# Reading an antibody interface with a PTS subunit IIA

The starting design is an antibody Fv set against a helical face of its target, the PTS lactose/cellobiose transporter subunit IIA from Bacillota.

Target: MSNNEYLTSISMKIIWHSGNARTKANKALDELAEHKFDRAKELMEEARNEIILAHQAQTKIIQEEASGEHYEPSLLFSHAQDTLMTIMSELNITEKLIMLFETLENKR

Starting design: VH: QVQLQESGPGLVKPSQTLSLTCSFSGFSIANLDSAEGWIRQPSGKGLEWLAHIYAADLKFYNPSLKSRLTISKDTSKNQVSLKITSVTAADTAVYFCAHQNLIDPNINYWGQGTLVTVSS VL: DIQMTQSTSSLSASVGDRVTITCRASQSINGYFNWYQQKPGKAVKLLIYYATNLASGVPSRFSGSGSGTDYTLTISSLQQEDFATYFCQQNSWGSSTFGQGTKLEIK

Predicted complex (target, then binder):
Amino acid sequence: MSNNEYLTSISMKIIWHSGNARTKANKALDELAEHKFDRAKELMEEARNEIILAHQAQTKIIQEEASGEHYEPSLLFSHAQDTLMTIMSELNITEKLIMLFETLENKR
Amino acid sequence: QVQLQESGPGLVKPSQTLSLTCSFSGFSIANLDSAEGWIRQPSGKGLEWLAHIYAADLKFYNPSLKSRLTISKDTSKNQVSLKITSVTAADTAVYFCAHQNLIDPNINYWGQGTLVTVSS
Amino acid sequence: DIQMTQSTSSLSASVGDRVTITCRASQSINGYFNWYQQKPGKAVKLLIYYATNLASGVPSRFSGSGSGTDYTLTISSLQQEDFATYFCQQNSWGSSTFGQGTKLEIK
Repeated sequence: MSNNEYLTSISMKIIWHSGNARTKANKALDELAEHKFDRAKELMEEARNEIILAHQAQTKIIQEEASGEHYEPSLLFSHAQDTLMTIMSELNITEKLIMLFETLENKR
Repeated sequence: QVQLQESGPGLVKPSQTLSLTCSFSGFSIANLDSAEGWIRQPSGKGLEWLAHIYAADLKFYNPSLKSRLTISKDTSKNQVSLKITSVTAADTAVYFCAHQNLIDPNINYWGQGTLVTVSS
Repeated sequence: DIQMTQSTSSLSASVGDRVTITCRASQSINGYFNWYQQKPGKAVKLLIYYATNLASGVPSRFSGSGSGTDYTLTISSLQQEDFATYFCQQNSWGSSTFGQGTKLEIK
């Protein structure tokens, strides 16, 4: 597999794991709407684990370039990084919503 | 309405080139998050992956068949095509096209398949 | 090249039974693994993606488990519409391999 084919494959894995994370975060919001806070938190933990896998893939490419590997510029890799960063923001917001609604529920 | 429709010749003679087309409706295959592929199934047998095509004309082929396969994407027609050269009876199968959205894992669609028979 | 093995080609069960279907990869695949259902005359349907995630519209009686090389599809209480052939797939985004299929038949 050439370096450009490898970079393409990694880019697709970043997008895939990011999308899996978003899907789990959306399910967590559904559980939150039904007041299932523990279940919503479990789903957010799973979503964070997907983000870790996406981040590790991104970090590996950055480290390989820093140590001398050459990758051609890739619009797909740029798209993958944008997707990851955008979805991380969605997860951050979702976690805040779960915490806020749990606090409100506990105050009656 | 989401639909994947395979179109093929039905019958092909040995040594000829098999050409298949998949037409997609209800969504665009032009975006960066779209992946399309071809899978075949000989009668009474399992599924065999043939090829995938992604955004920017990025392609991957089954290594055992790579020399005979060509996959292409025509985003203006919202179609993906597969060619298999030098066909034999072993290429007789039902041929499926499929779509996977890269960012929404729940979006995985297959066509109903089209039978291609290789016979004299 | 990664081989996917479904050691059971056919399995008989009754409505209401708990059914497990197994699939083994020739090497670790890190959860890049899906389950599909195939019925005659119908489009192939995704059941489970990334080893454990239930696809939208799939009944909750279906579940996926496993890691590394060993993966399992479970149907907790078999229904009449679940009699079908089930395929596992590894998908590395650069290549893909399917198992041979497990046909689930009425007992």

Binder residues are marked HC (heavy chain) or LC (light chain) and numbered sequentially along each chain; unmarked residues are the target's. All structures and binding effects here are computed, and only experiments could confirm them.

In CDR-H3, HC Leu102 lies against Met12 and Ile15, HC Ile103 reaches Thr83 and Ile87, and HC Pro105 rests on Trp16 and Asn20. In CDR-H1, HC Leu32 and HC Asp33 meet His79. LC Trp93 covers Met12, Lys13 and Trp16, with light-chain tyrosines alongside. Each mutant is compared with the parent, the best design so far.

## 1. HC Ile103Val + LC Tyr50Leu

Together these changes leave predicted affinity about the same, so the parent stays. HC Val103 trades packing against Ile15, Arg22, Thr83 and Ile87 for contact with Gly19 and a backbone hydrogen bond to Arg22. LC Leu50 meets Thr23 instead of His17, Glu50 and Leu53. The binder shifts, and new contacts may offset those lost.

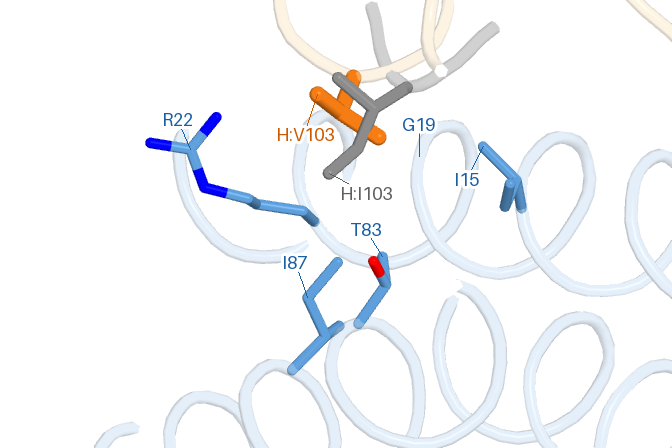
HC Ile103Val near Ile15, Gly19 and Arg22, with the old side chain gray, the new one orange and target residues blue. Dashes in these pictures mark polar contacts in a single prediction; the description keeps to bonds found in a majority of the models.

## 2. HC Asp33Leu

HC Asp33Leu is expected to reduce affinity sharply and is dropped. Aspartate hydrogen-bonds to His79, which leucine's hydrocarbon side chain cannot do. That loss is a plausible cause, although the mutant cannot be placed reliably on the target.

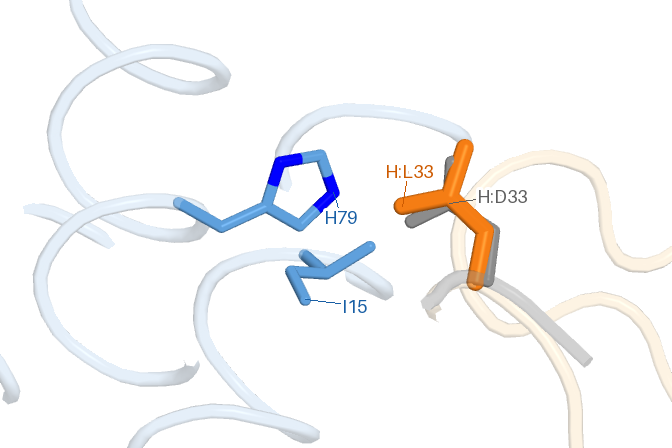
HC Asp33Leu, laid onto the parent's pose, beside Ile15 and His79.

## 3. HC Tyr54Ile

Predicted affinity decreases with HC Tyr54Ile, so tyrosine stays. Its ring lies against Met12, and aromatic rings often pair well with methionine. A branched aliphatic group may fit less well, but its placement is uncertain.

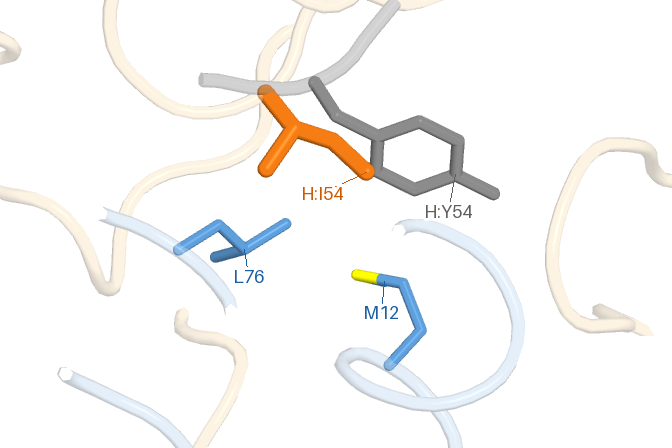
HC Tyr54Ile with Met12 and Leu76.

## 4. HC Asn106Arg

HC Asn106Arg is predicted to be harmful and is set aside. This CDR-H3 asparagine only grazes Thr23, and the mutant has no dependable pose, so the contacts do not explain the loss.

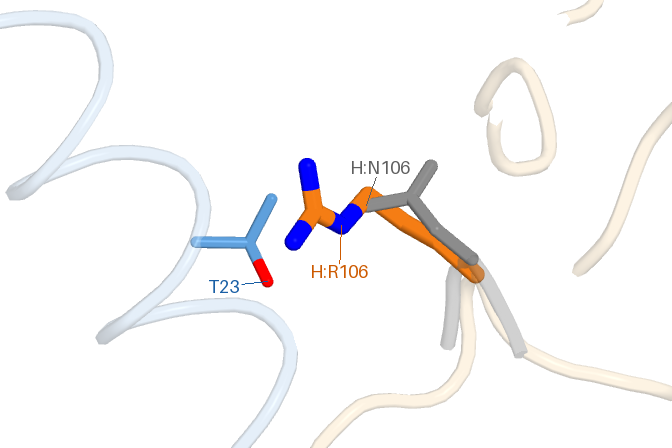
HC Asn106Arg near Thr23.

## 5. LC Trp93Phe

Predicted affinity increases greatly with LC Trp93Phe, and this mutant becomes the parent. Phenylalanine touches Met12, Lys13 and Trp16, just as tryptophan does. The smaller ring may sit more comfortably among them, though the unchanged partners cannot show why.

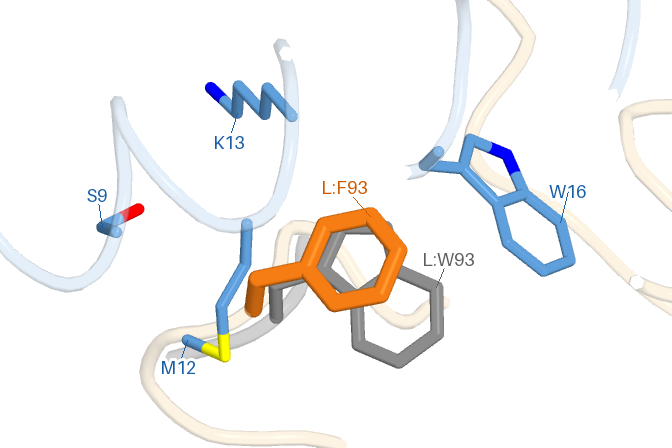
LC Trp93Phe among Ser9, Met12, Lys13 and Trp16.

## 6. HC Asp33Ser

HC Asp33Ser is expected to reduce affinity and is not kept. Serine preserves the hydrogen bond to His79 but loses the packing that aspartate makes there in this parent. Trp16 also exchanges HC Gln100 and HC Pro105 for LC Tyr32 and LC Tyr50. A hydrogen bond alone seems insufficient here.

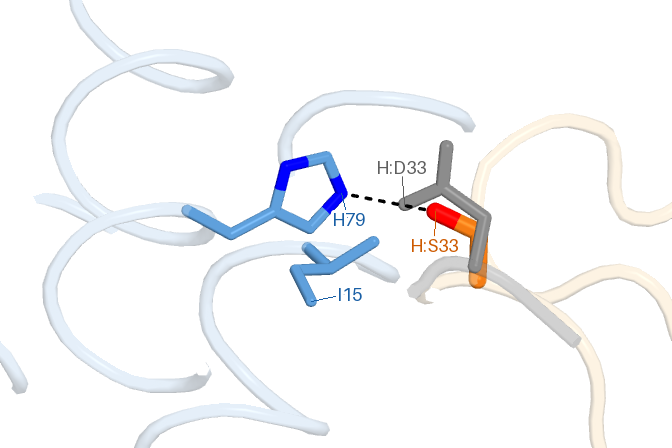
HC Asp33Ser beside Ile15 and His79.

## 7. HC Pro105Arg

HC Pro105Arg is expected to enhance affinity greatly and is carried forward. Proline simply rests on Trp16 and Asn20. Arginine still lies against Trp16, and it hydrogen-bonds to that residue's backbone and to Asn20. Proline has no hydrogen-bond donor, so these bonds plausibly contribute. The binder also repositions, bringing HC Leu32 to Leu76 and HC Ala55 to Met12 while giving up some CDR-H3 packing.

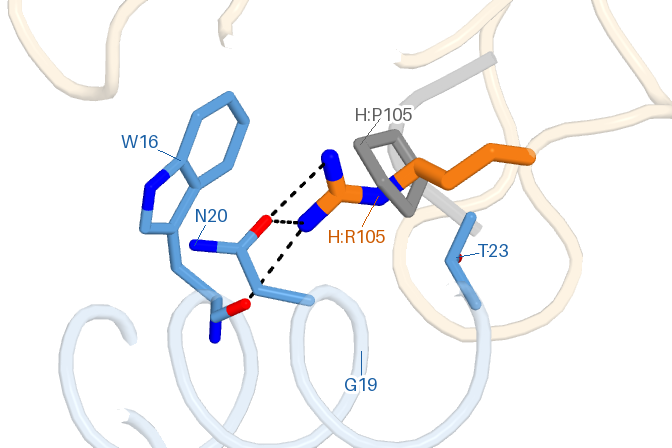
HC Pro105Arg with Trp16, Gly19, Asn20 and Thr23.

## 8. HC Asp33Met + HC Ala56Leu

This pair is predicted to be harmful, and the parent stands. HC Met33 touches Ile15, His79 and Thr83 but lacks the hydrogen bond to His79, while HC Leu56 settles against Leu76. Light-chain hydrogen bonds to Asn20 and Lys27 also disappear. Added packing may not repay the lost polar contacts, though neither change can be blamed alone.

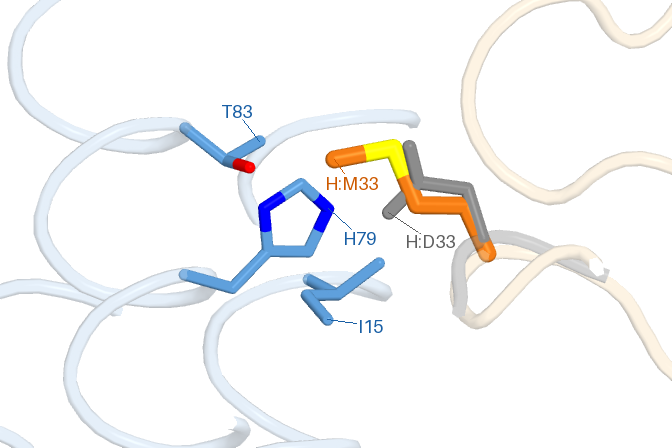
HC Asp33Met among Ile15, His79 and Thr83.

## 9. HC Leu32Val

HC Leu32Val is predicted to be harmless but offers no gain, so leucine stays. Valine keeps the contacts with Leu76 and His79, suggesting that a smaller aliphatic group covers this patch adequately.

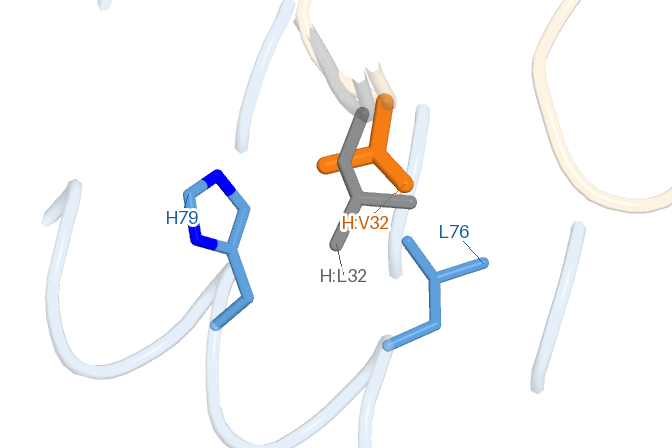
HC Leu32Val against Leu76 and His79.

## 10. HC Tyr54His + LC Phe93Leu

Predicted affinity decreases with these changes, and neither is kept. HC His54 still meets Met12, and LC Leu93 retains Met12, Lys13 and Trp16. However, HC Ala55 loses Met12 and HC Leu58 loses Ser9. Looser coverage of this helix could be responsible, arising from either change or both.

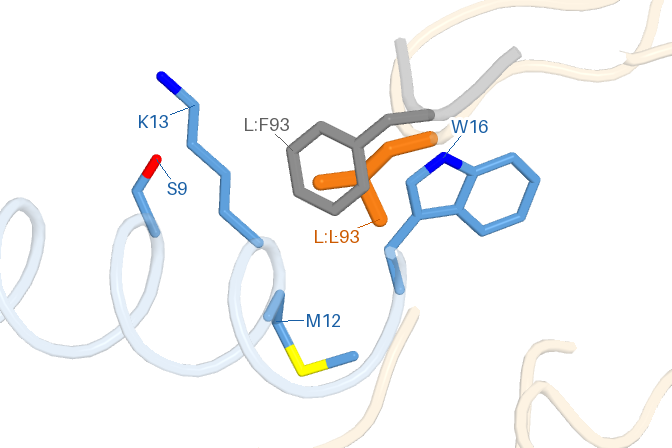
LC Phe93Leu with Ser9, Met12, Lys13 and Trp16.

## 11. HC Asp33Arg

HC Asp33Arg is predicted to be very harmful and is discarded. A long, positive side chain may be unable to reproduce aspartate's hydrogen bond and packing at His79, although no trustworthy pose is available to check this.

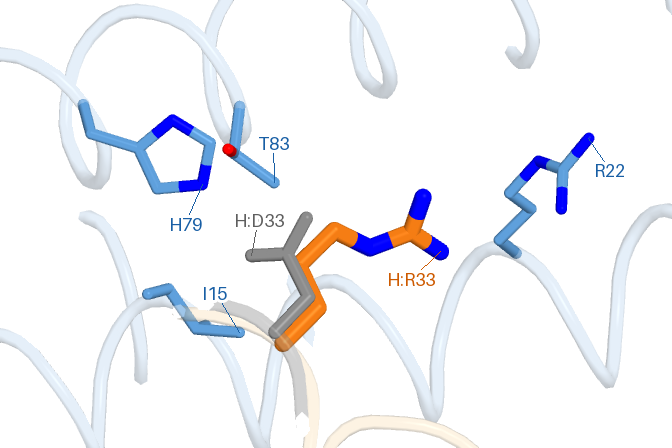
HC Asp33Arg, overlaid on the parent's pose, near Ile15, Arg22, His79 and Thr83.

## 12. HC Leu32Trp + HC Ile103Glu

Predicted affinity decreases steeply with this pair, leaving the parent in place. In the parent, HC Leu32 touches Leu76 and His79, and HC Ile103 touches Gly19 and Ile87. Tryptophan may crowd the first site, or glutamate may bury a charge in the second. The mutant's placement is unresolved, and the effects cannot be separated.

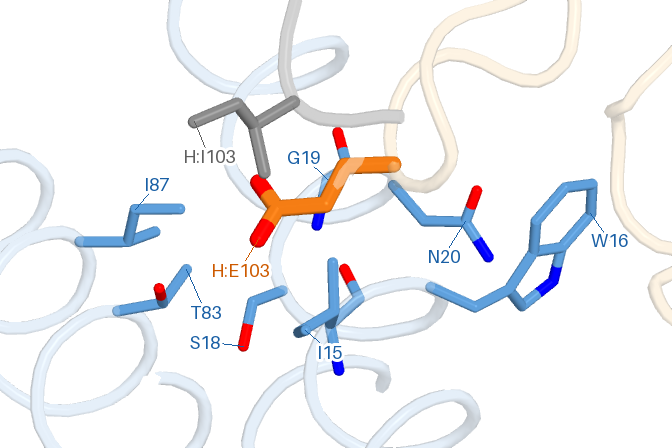
HC Ile103Glu, superimposed on the parent's pose, near Ile15, Gly19, Thr83 and Ile87.

## 13. HC Ala56Gly + LC Gly94Glu

These changes are predicted to be helpful together, and both enter the parent. HC Gly56 only brushes Thr8, losing alanine's faint contact with Leu76. LC Glu94 just reaches Lys13, where glycine has no steady partner. Elsewhere, HC Ile103 regains Ile15 and Thr83, and LC Tyr32 loses its hydrogen bond to Asn20. Charge attraction or a more flexible loop might help, but neither change is tested alone.

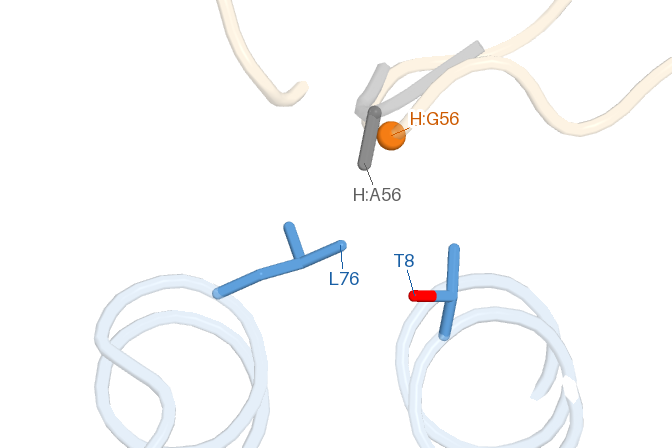
HC Ala56Gly near Thr8 and Leu76.

## 14. HC Ile103Leu

Predicted affinity is essentially unchanged by HC Ile103Leu, so isoleucine remains. Leucine loses Ile87 but keeps Ile15, Thr83 and the backbone hydrogen bond to Arg22, which apparently suffice.

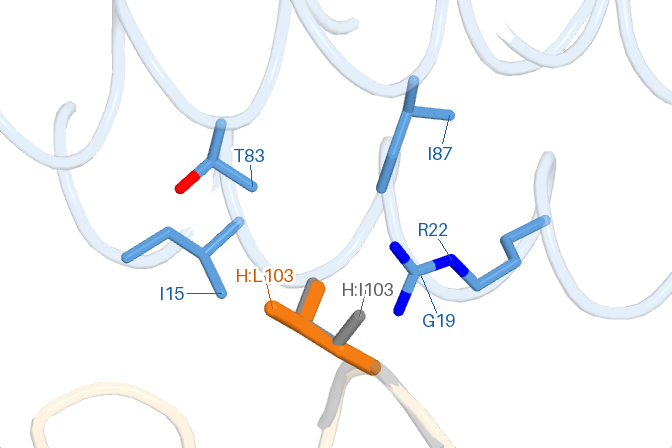
HC Ile103Leu among Ile15, Arg22, Thr83 and Ile87.

## 15. HC Asp33His

HC Asp33His is predicted to be harmless, without displacing the parent. Like aspartate, histidine both lies against His79 and hydrogen-bonds to it. It also touches Ile15 and bonds to Thr83, while HC Ile103 loses those partners. Bonding combined with packing appears to matter more than negative charge.

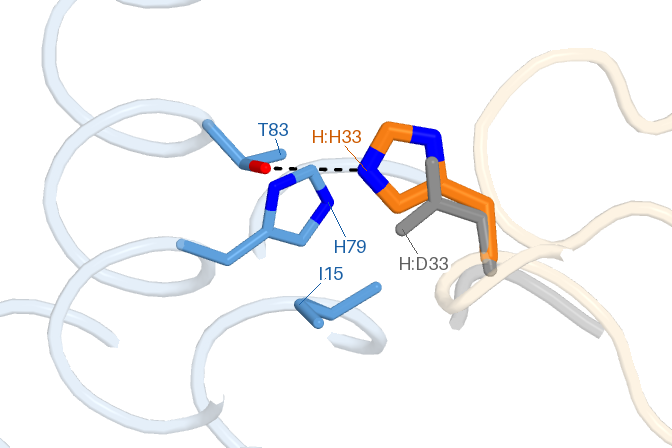
HC Asp33His with Ile15, His79 and Thr83.

## The best design and what the target wants

The best design carries HC Ala56Gly + HC Pro105Arg + LC Trp93Phe + LC Gly94Glu, and its predicted affinity is far above that of the start.

Final design: VH: QVQLQESGPGLVKPSQTLSLTCSFSGFSIANLDSAEGWIRQPSGKGLEWLAHIYAGDLKFYNPSLKSRLTISKDTSKNQVSLKITSVTAADTAVYFCAHQNLIDRNINYWGQGTLVTVSS VL: DIQMTQSTSSLSASVGDRVTITCRASQSINGYFNWYQQKPGKAVKLLIYYATNLASGVPSRFSGSGSGTDYTLTISSLQQEDFATYFCQQNSFESSTFGQGTKLEIK

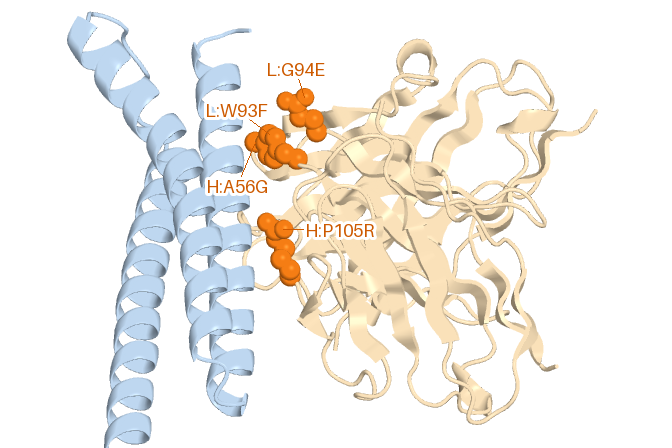
The whole final complex, with the target pale blue, the binder pale orange and side chains that differ from the start as orange spheres.

The predictions favor close coverage of the helix bearing Met12, Trp16 and Asn20. The clearest preferences are phenylalanine over tryptophan at LC 93 and a hydrogen-bonding arginine at HC 105, with tyrosine retained at HC 54. Glycine at HC 56 and glutamate at LC 94 are favored as a pair.

Around His79, they favor a side chain at HC 33 that both packs and hydrogen-bonds, as aspartate and histidine do. Moderately sized aliphatic groups suit HC 32 and HC 103. They argue against leucine, arginine or serine at HC 33, isoleucine at HC 54, arginine at HC 106, and combining tryptophan at HC 32 with glutamate at HC 103.